Mutating a nanobody against an archaeal GYD domain protein

The target was a GYD domain-containing protein from a Candidatus Lokiarchaeota archaeon, and the binder was a nanobody. All structures and binding effects described here were predicted by computation, not measured.

Target sequence: MAYVVCMGSFPSHVGREVGKTFLKLEKLPDFVKTEHVFNTAAGDYIFFSIYKIEDESKYFEGLKAITKRYSGYMDIAGYKYTLYPVLEAKDALSMIGLG

Starting nanobody: QVQLQESGGGLEQAGDSLRLSCAASGLTLYNYFVGWFRQAPGKEREFVAYIISSIGFTYYTNSVKGRFTISRDNAKNTVYLQMNSLKPEDTAVYYCARSADAPRPEDEGYYDYWGQGTQVTVSS

Predicted structure:
Amino acid sequence: MAYVVCMGSFPSHVGREVGKTFLKLEKLPDFVKTEHVFNTAAGDYIFFSIYKIEDESKYFEGLKAITKRYSGYMDIAGYKYTLYPVLEAKDALSMIGLG
Amino acid sequence: QVQLQESGGGLEQAGDSLRLSCAASGLTLYNYFVGWFRQAPGKEREFVAYIISSIGFTYYTNSVKGRFTISRDNAKNTVYLQMNSLKPEDTAVYYCARSADAPRPEDEGYYDYWGQGTQVTVSS
Repeated sequence: MAYVVCMGSFPSHVGREVGKTFLKLEKLPDFVKTEHVFNTAAGDYIFFSIYKIEDESKYFEGLKAITKRYSGYMDIAGYKYTLYPVLEAKDALSMIGLG
Repeated sequence: QVQLQESGGGLEQAGDSLRLSCAASGLTLYNYFVGWFRQAPGKEREFVAYIISSIGFTYYTNSVKGRFTISRDNAKNTVYLQMNSLKPEDTAVYYCARSADAPRPEDEGYYDYWGQGTQVTVSS
């Protein structure tokens, strides 16, 4: 299993445009699942999305599909996002020899 | 227990109004997508309306646009469907459903929690 996290924000006044853009997004591939989406509404909208790529042999295809999802928002002023390739803690600790 | 529970269904006359509620227990609606669907006798279940609860964005099927309004009360963990100018073709069992990610709100496959349904009957 591989995970990609998206963290971002947009001004509250573009929320309708963000919602309209969301309805135009292509479906993610079956091997990419949206694990969790978290939002808050305090001034700006801040979001955190967790994606699970269930087939690690297709990691690059999954990453491209997730990235393409966010490119649909490029014309919305003030929309910001960052994608983080992440490891589960057990895997990260194993790589640095803690254990 | 995790549950969605619809309420507010009943028998109405054409032109009347009715408000449905979808209350959640054991799960939150705030950071989620909530949809209303309906199933008339002998027909497939169809999409009615949805809301992105966090930002208040709403989307409606064409046959209800201008007559139905979806809204939320995050403090009560509840989503509402206000149905005005009811028509006999609105007769159906109405279901609410929750999804973490529904860019195609009419696609039932995105929704992982469903209520039991509430009957709405509209007579001429």

Residues are numbered sequentially along each chain, not by an antibody scheme. In CDR1 of the starting design, Tyr30 and Asn31 hydrogen-bonded to the backbone of a target strand at Ala41 and Asn39, respectively, while Phe33 lay against target Phe22 on a helix. In CDR2, Ser54 and Ile55 met target Asn39 and Tyr45, Phe57 lay along the helix, and Tyr50 and Tyr59 touched its Leu23.

In CDR3, Asp101 formed a salt bridge with target Arg69 and a hydrogen bond with target Thr34. Pro103 and Pro105 rested on target Phe22 and Leu23, and between them Arg104 hydrogen-bonded to the backbone of target Leu25. Each round mutated the working design, meaning the best one so far.

Round 1. Ala100Leu, in CDR3, was predicted to bind better. Alanine had only grazed target Val37, whereas leucine lay against Thr34, His36 and Val37 along the strand. The longer nonpolar side chain probably covered surface that a methyl group could not reach. Binder Asn31 lost its contact with target Phe38, but the mutation was kept.

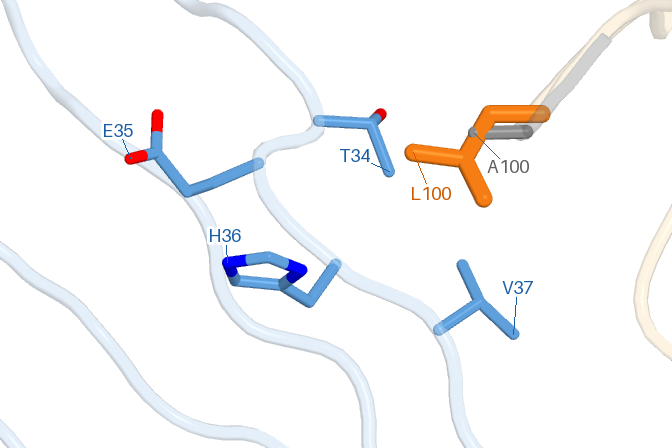
Ala100Leu beside target Thr34, Glu35, His36 and Val37, with the old side chain gray, the new one orange and target residues blue. Dashes in these pictures mark polar contacts in a single prediction; some don't hold up in repeat predictions, and the text doesn't count them.

Round 2. With Tyr50Val, in CDR2, predicted binding was greatly reduced. The tyrosine had made only glancing contact with target Phe22 and Leu23, yet the valine variant could not be placed reliably on the target. Such light contacts do not explain the loss, though the ring may have supported neighboring binder side chains. Tyr50 stayed.

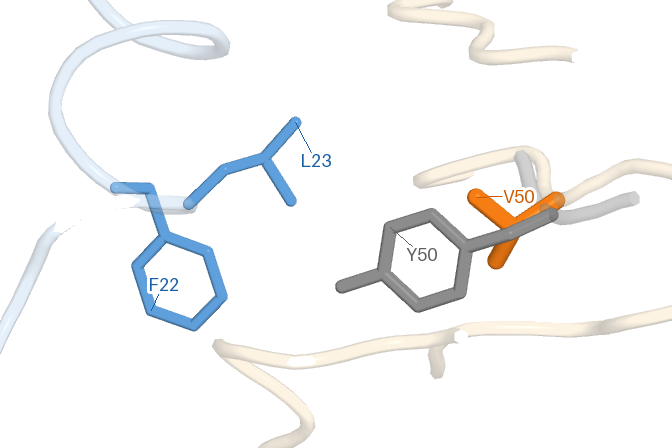
Tyr50Val near target Phe22 and Leu23.

Round 3. Tyr110Phe, in CDR3, was predicted to be deleterious and was dropped. Tyrosine had just brushed Lys27 in a target loop, and without its hydroxyl the model gave no dependable binding geometry. A polar group may be useful here, but there were no new contacts to check this against.

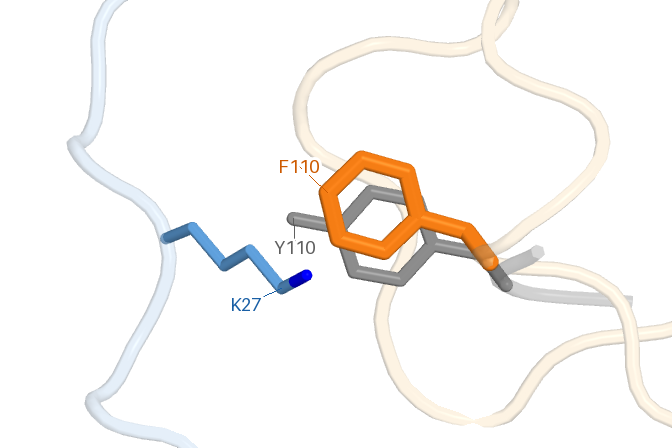
Tyr110Phe next to target Lys27.

Round 4. The Arg104Met variant, also in CDR3, was expected to be a much weaker binder. Arginine had hydrogen-bonded to the backbone of target Leu23 and Leu25, where the helix gives way to a loop. A methionine side chain cannot donate such bonds, which may be why the variant's position on the target was uncertain. It was set aside.

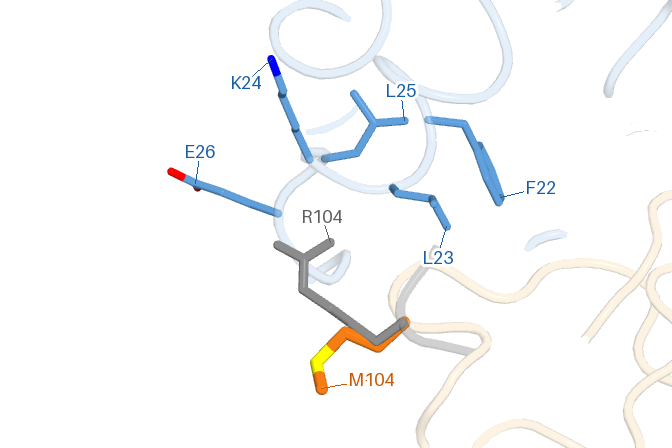
Arg104Met, laid onto the earlier design's pose, with target Phe22 through Glu26.

Round 5. Ile55Tyr, in CDR2, was predicted to bind worse. Isoleucine had nestled against the rings of target Phe10 and Tyr45, while tyrosine yielded no trustworthy model of the complex. This patch may suit a compact aliphatic group more than a long ring with a polar tip. Ile55 was retained.

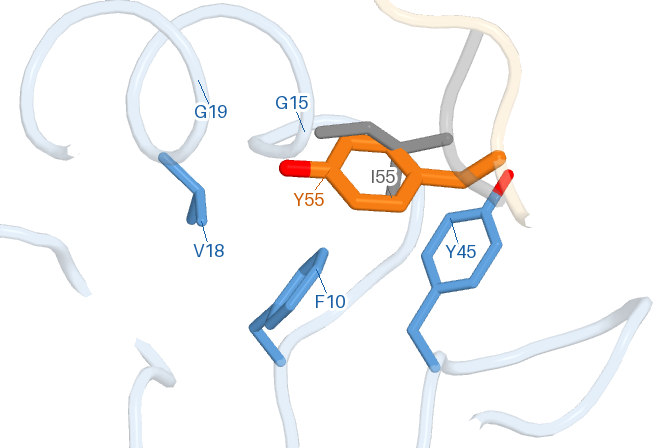
Ile55Tyr among target Phe10, Gly15, Val18, Gly19 and Tyr45.

Round 6. Predicted binding was improved by Ser54Phe, in CDR2. Serine had touched target Asn39 alone, and phenylalanine reached Thr40 and Tyr45 as well, presumably burying more of the strand surface. Elsewhere, binder Asn31 gained a hydrogen bond to target Asn39 and binder Tyr50 settled onto target Leu23, while binder Asp101 lost its hydrogen bond to target Thr34. Phe54 entered the working design.

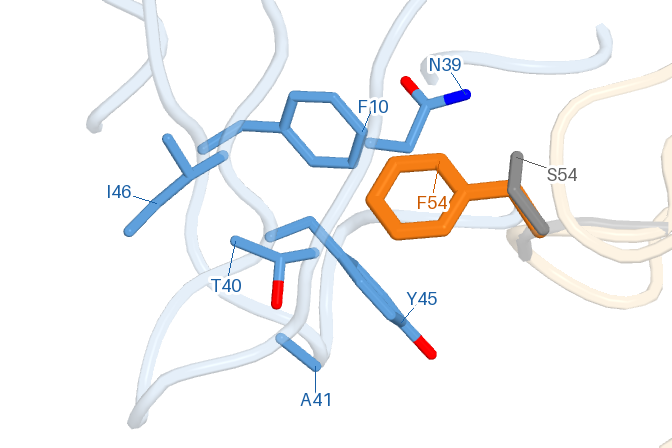
Ser54Phe with target Asn39, Thr40, Tyr45 and their neighbors.

Round 7. Tyr50Phe was predicted to be beneficial and was carried forward. Tyrosine had by now been resting on target Leu23, whereas phenylalanine only skimmed Phe22 and Leu23. Binder Asn31 gained contact with target Val37, and binder Asp101 lost contact with target Thr34. These shifts do not clearly explain the gain. Read with the valine result, it suggests that the position needed a ring but did better without the hydroxyl.

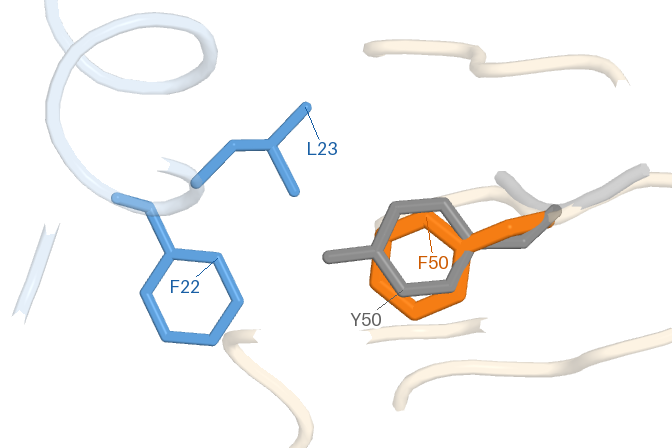
Tyr50Phe near target Phe22 and Leu23.

Round 8. Pro103Tyr, in CDR3, was predicted to bind far worse. Proline had sat on target Phe22, while tyrosine instead reached target Lys27, Leu28 and Arg69 and hydrogen-bonded to Thr34. Binder Asp101 also regained its bond to Thr34, but binder Arg104 lost its bonds to the backbone of target Leu23 and Leu25. The new contacts apparently could not make up for a disturbed loop, and proline stayed.

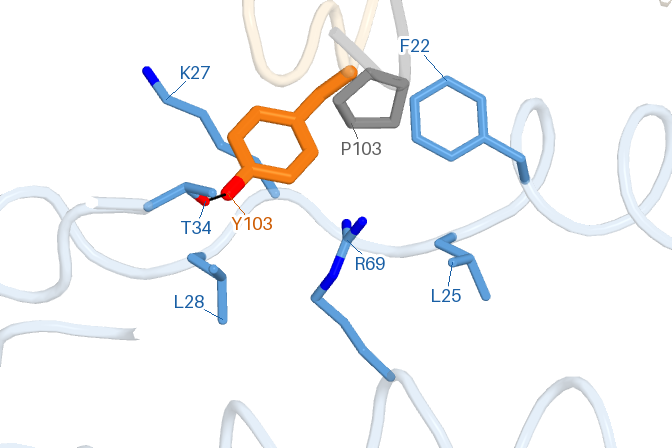
Pro103Tyr amid target Phe22, Leu25, Lys27, Leu28, Thr34 and Arg69.

Round 9. Predicted binding was sharply reduced by Pro105Met, which was discarded. Methionine touched target Leu23 just as proline had, and binder Asp101 regained its hydrogen bond to target Thr34. However, binder Arg104 again let go of the target backbone. Proline's ring restricts the main chain, so it may have held its neighbor in position for those bonds.

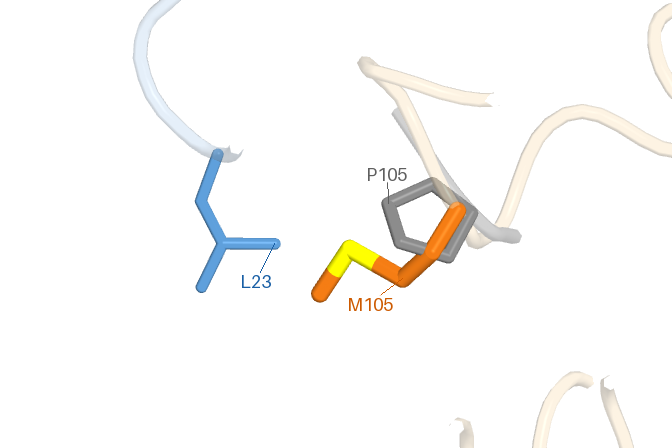
Pro105Met beside target Leu23.

Round 10. Pro103Ala was predicted to be strongly deleterious and was not kept. Alanine preserved the contact with target Phe22, binder Ile52 gained one there, and binder Asp101 hydrogen-bonded to target Thr34. The contacts therefore do not account for the outcome. Since both a small and a large replacement fared badly, proline's control of loop shape was a likelier factor than size.

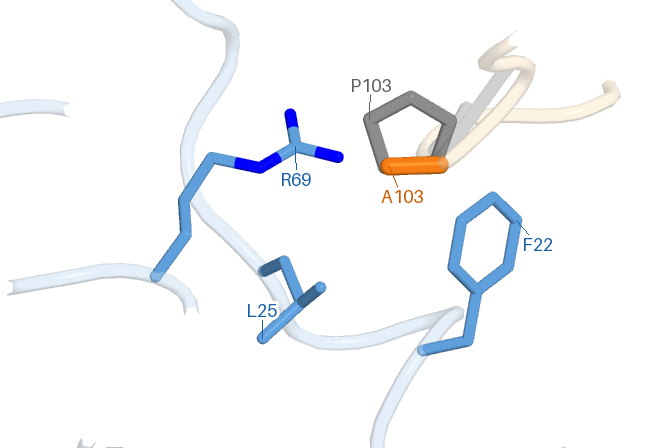
Pro103Ala with target Phe22, Leu25 and Arg69.

Round 11. Phe33Gln/Arg104Gln, spanning CDR1 and CDR3, was expected to be a stronger binder. Gln33 lay against target Phe22 as phenylalanine had. Gln104, whose amide can donate hydrogen bonds, kept the bond to the backbone of target Leu25 but not to Leu23. Binder Ile52 came onto target Phe22, and binder Asp101 recovered both packing and hydrogen bonding with target Thr34. Both mutations were adopted, and because neither was tried alone, the credit cannot be divided.

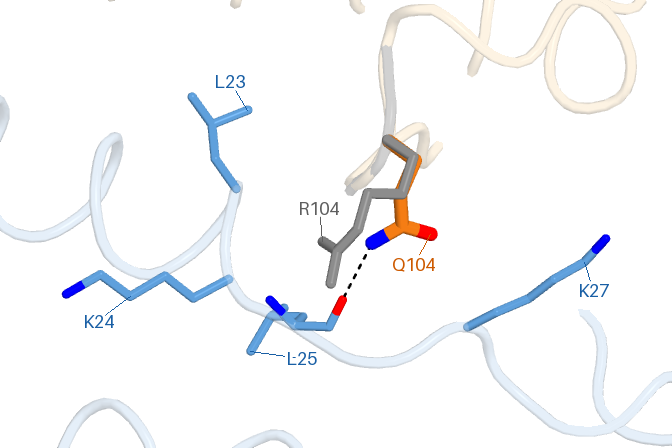
Arg104Gln with target Leu23, Lys24, Leu25 and Lys27.

Round 12. The reversion Leu100Ala was predicted to bind worse. Leucine had spanned target Thr34, His36 and Val37, but alanine reached only Thr34. Binder Tyr32 picked up a contact with Val37, evidently without compensating. This supported the reading that covering the strand mattered, and Leu100 remained.

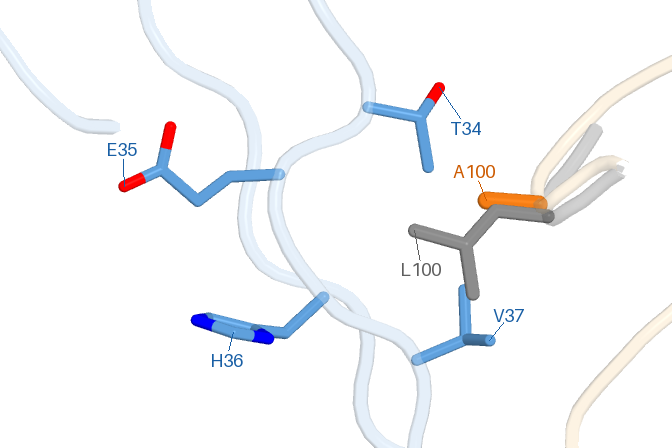
Leu100Ala along target Thr34, Glu35, His36 and Val37.

Round 13. With Asp101Glu, in CDR3, predicted binding was reduced. Glutamate kept the salt bridge to target Arg69 and the interactions with Thr34, and added contact with Phe22, so no lost contact explains the result. Its extra methylene may have cost flexibility or introduced strain in reaching partners that aspartate already met. Aspartate was retained.

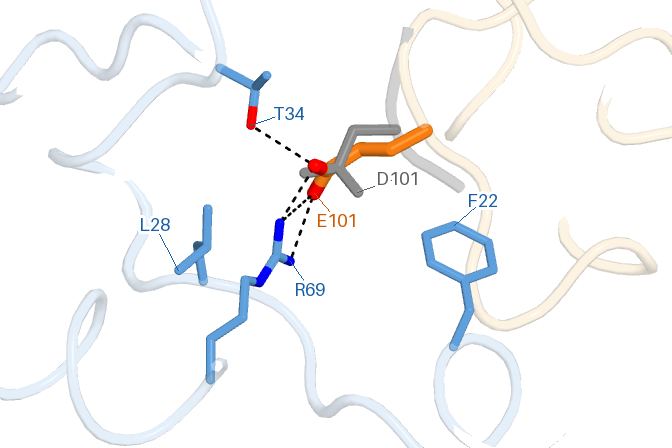
Asp101Glu among target Phe22, Leu28, Thr34 and Arg69.

Round 14. Tyr110His was predicted to be neutral. Tyrosine now lay against target Lys27 and histidine did likewise, although binder Asp101 lost its hydrogen bond to target Thr34. A modestly sized polar ring seemed able to stand in for tyrosine where phenylalanine had not. The working design kept Tyr110.

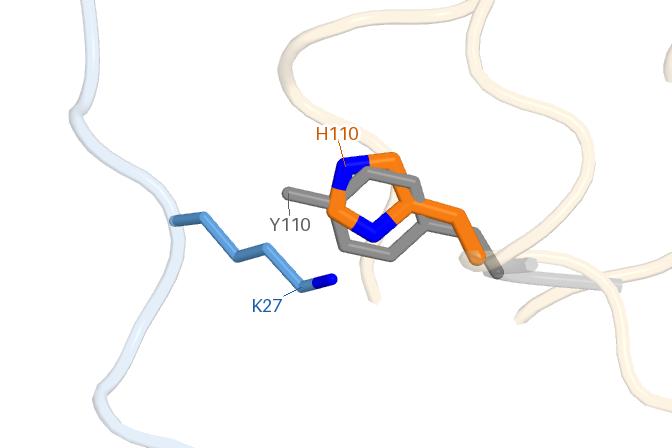
Tyr110His next to target Lys27.

Round 15. The Phe54Pro variant was expected to be a weaker binder and was rejected. Proline still touched target Asn39 and Tyr45 but no longer Thr40. In the binder's CDR1, Tyr30 lost contact with target Asn39, and Asn31 traded packing on Val37 for Asn39. Binder Phe50 gained contact with target Phe22. Reduced coverage of the strand, or a backbone constraint unsuited to CDR2, could explain the loss.

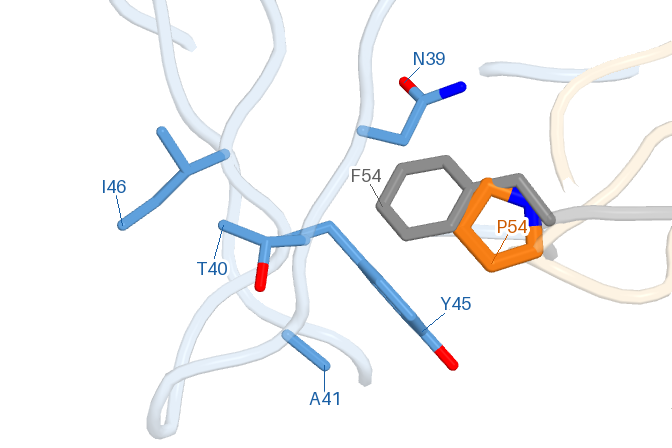
Phe54Pro with target Asn39, Thr40, Ala41, Tyr45 and Ile46.

Round 16. Tyr110Trp was predicted to be deleterious. Tryptophan leaned on target Lys27 as tyrosine had, and no other contact changed, leaving the cause unclear. Together with the phenylalanine and histidine results, this hinted at a preference for a single polar ring, with the indole perhaps too bulky. Tyrosine stayed.

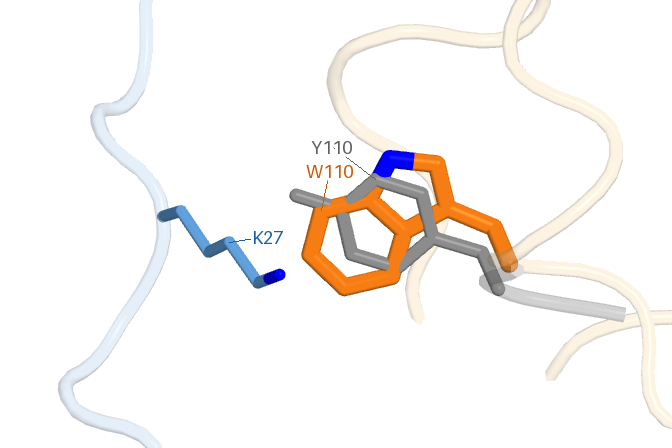
Tyr110Trp next to target Lys27.

Round 17. Predicted binding was essentially unchanged by Phe54Gln. Glutamine kept the contacts with target Asn39 and Tyr45 and replaced packing on Thr40 with hydrogen bonds to the backbone of Thr40 and Ile46. Binder Ile55 gained contact with target Gly15, while binder Asn31 lost its contact with target Phe38 and a hydrogen bond to Asn39. Polar bonding apparently offset what was given up, and Phe54 remained in place.

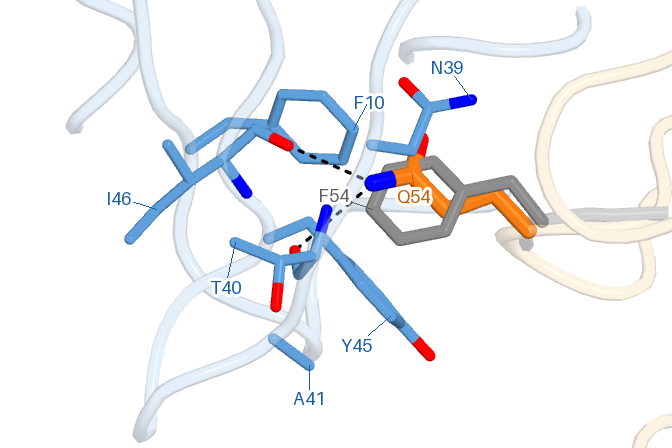
Phe54Gln with target Asn39, Thr40, Tyr45, Ile46 and their neighbors.

Round 18. Pro103Trp was predicted to bind much worse and was dropped. Tryptophan kept proline's contacts with target Phe22 and Leu25 and added Lys27, Leu28 and Arg69. Yet binder Gln104 lost its bond to the Leu25 backbone, and binder Asn31 came away from target Val37 and Phe38. As with tyrosine, a wider footprint probably came at the expense of the loop shape that proline maintained.

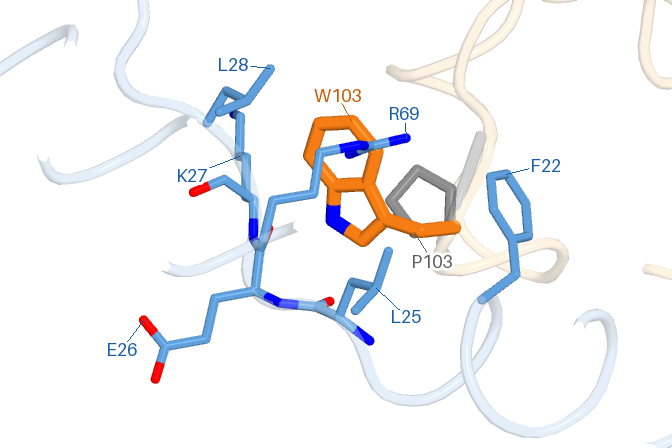
Pro103Trp amid target Phe22, Leu25 through Leu28, and Arg69.

The best design overall was the one from round 11, carrying Phe33Gln/Tyr50Phe/Ser54Phe/Ala100Leu/Arg104Gln. It was predicted to bind far better than the starting nanobody, and its interface was modelled with confidence.

Final nanobody: QVQLQESGGGLEQAGDSLRLSCAASGLTLYNYQVGWFRQAPGKEREFVAFIISFIGFTYYTNSVKGRFTISRDNAKNTVYLQMNSLKPEDTAVYYCARSLDAPQPEDEGYYDYWGQGTQVTVSS

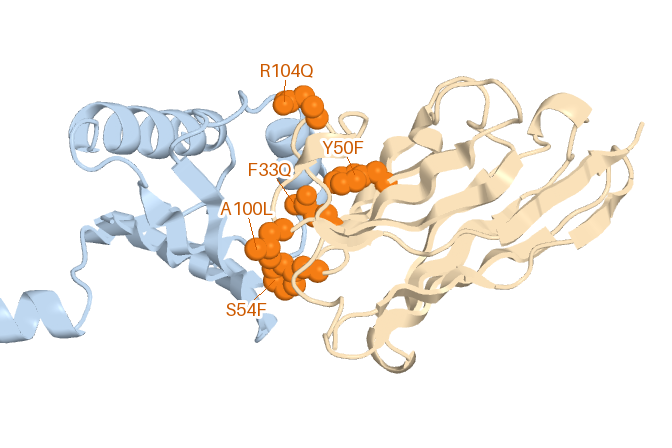
The whole final complex, with the target pale blue, the binder pale orange and the side chains that differ from the start as orange spheres.

On the target's strands, the predictions favor side chains long enough to cover the surface. Leucine at binder position 100 spans target Thr34, His36 and Val37, and either phenylalanine or glutamine at 54 reaches Thr40 along with Asn39 and Tyr45. Beside them, binder Asn31 bonds to target Asn39, and a compact Ile55 fits against target Phe10 and Tyr45.

Around target Phe22, Leu23 and the following loop, the predictions favor prolines at binder positions 103 and 105, flanking a hydrogen-bond donor at 104 that can reach the Leu25 backbone. Glutamine served there, though it was tested only together with Gln33. They also favor phenylalanine at 50, the short acid Asp101 opposite target Arg69, and tyrosine or histidine at 110 beside target Lys27. Binder Phe57 and Tyr59 cover the helix too, but were never varied.

The changes to avoid most, by these predictions, are replacing Pro103 or Pro105, putting a nonpolar side chain at 104, and shrinking the ring at 50 to valine. Added contacts alone were a poor guide, since large rings at 103 touched more of the target while predicted binding fell steeply.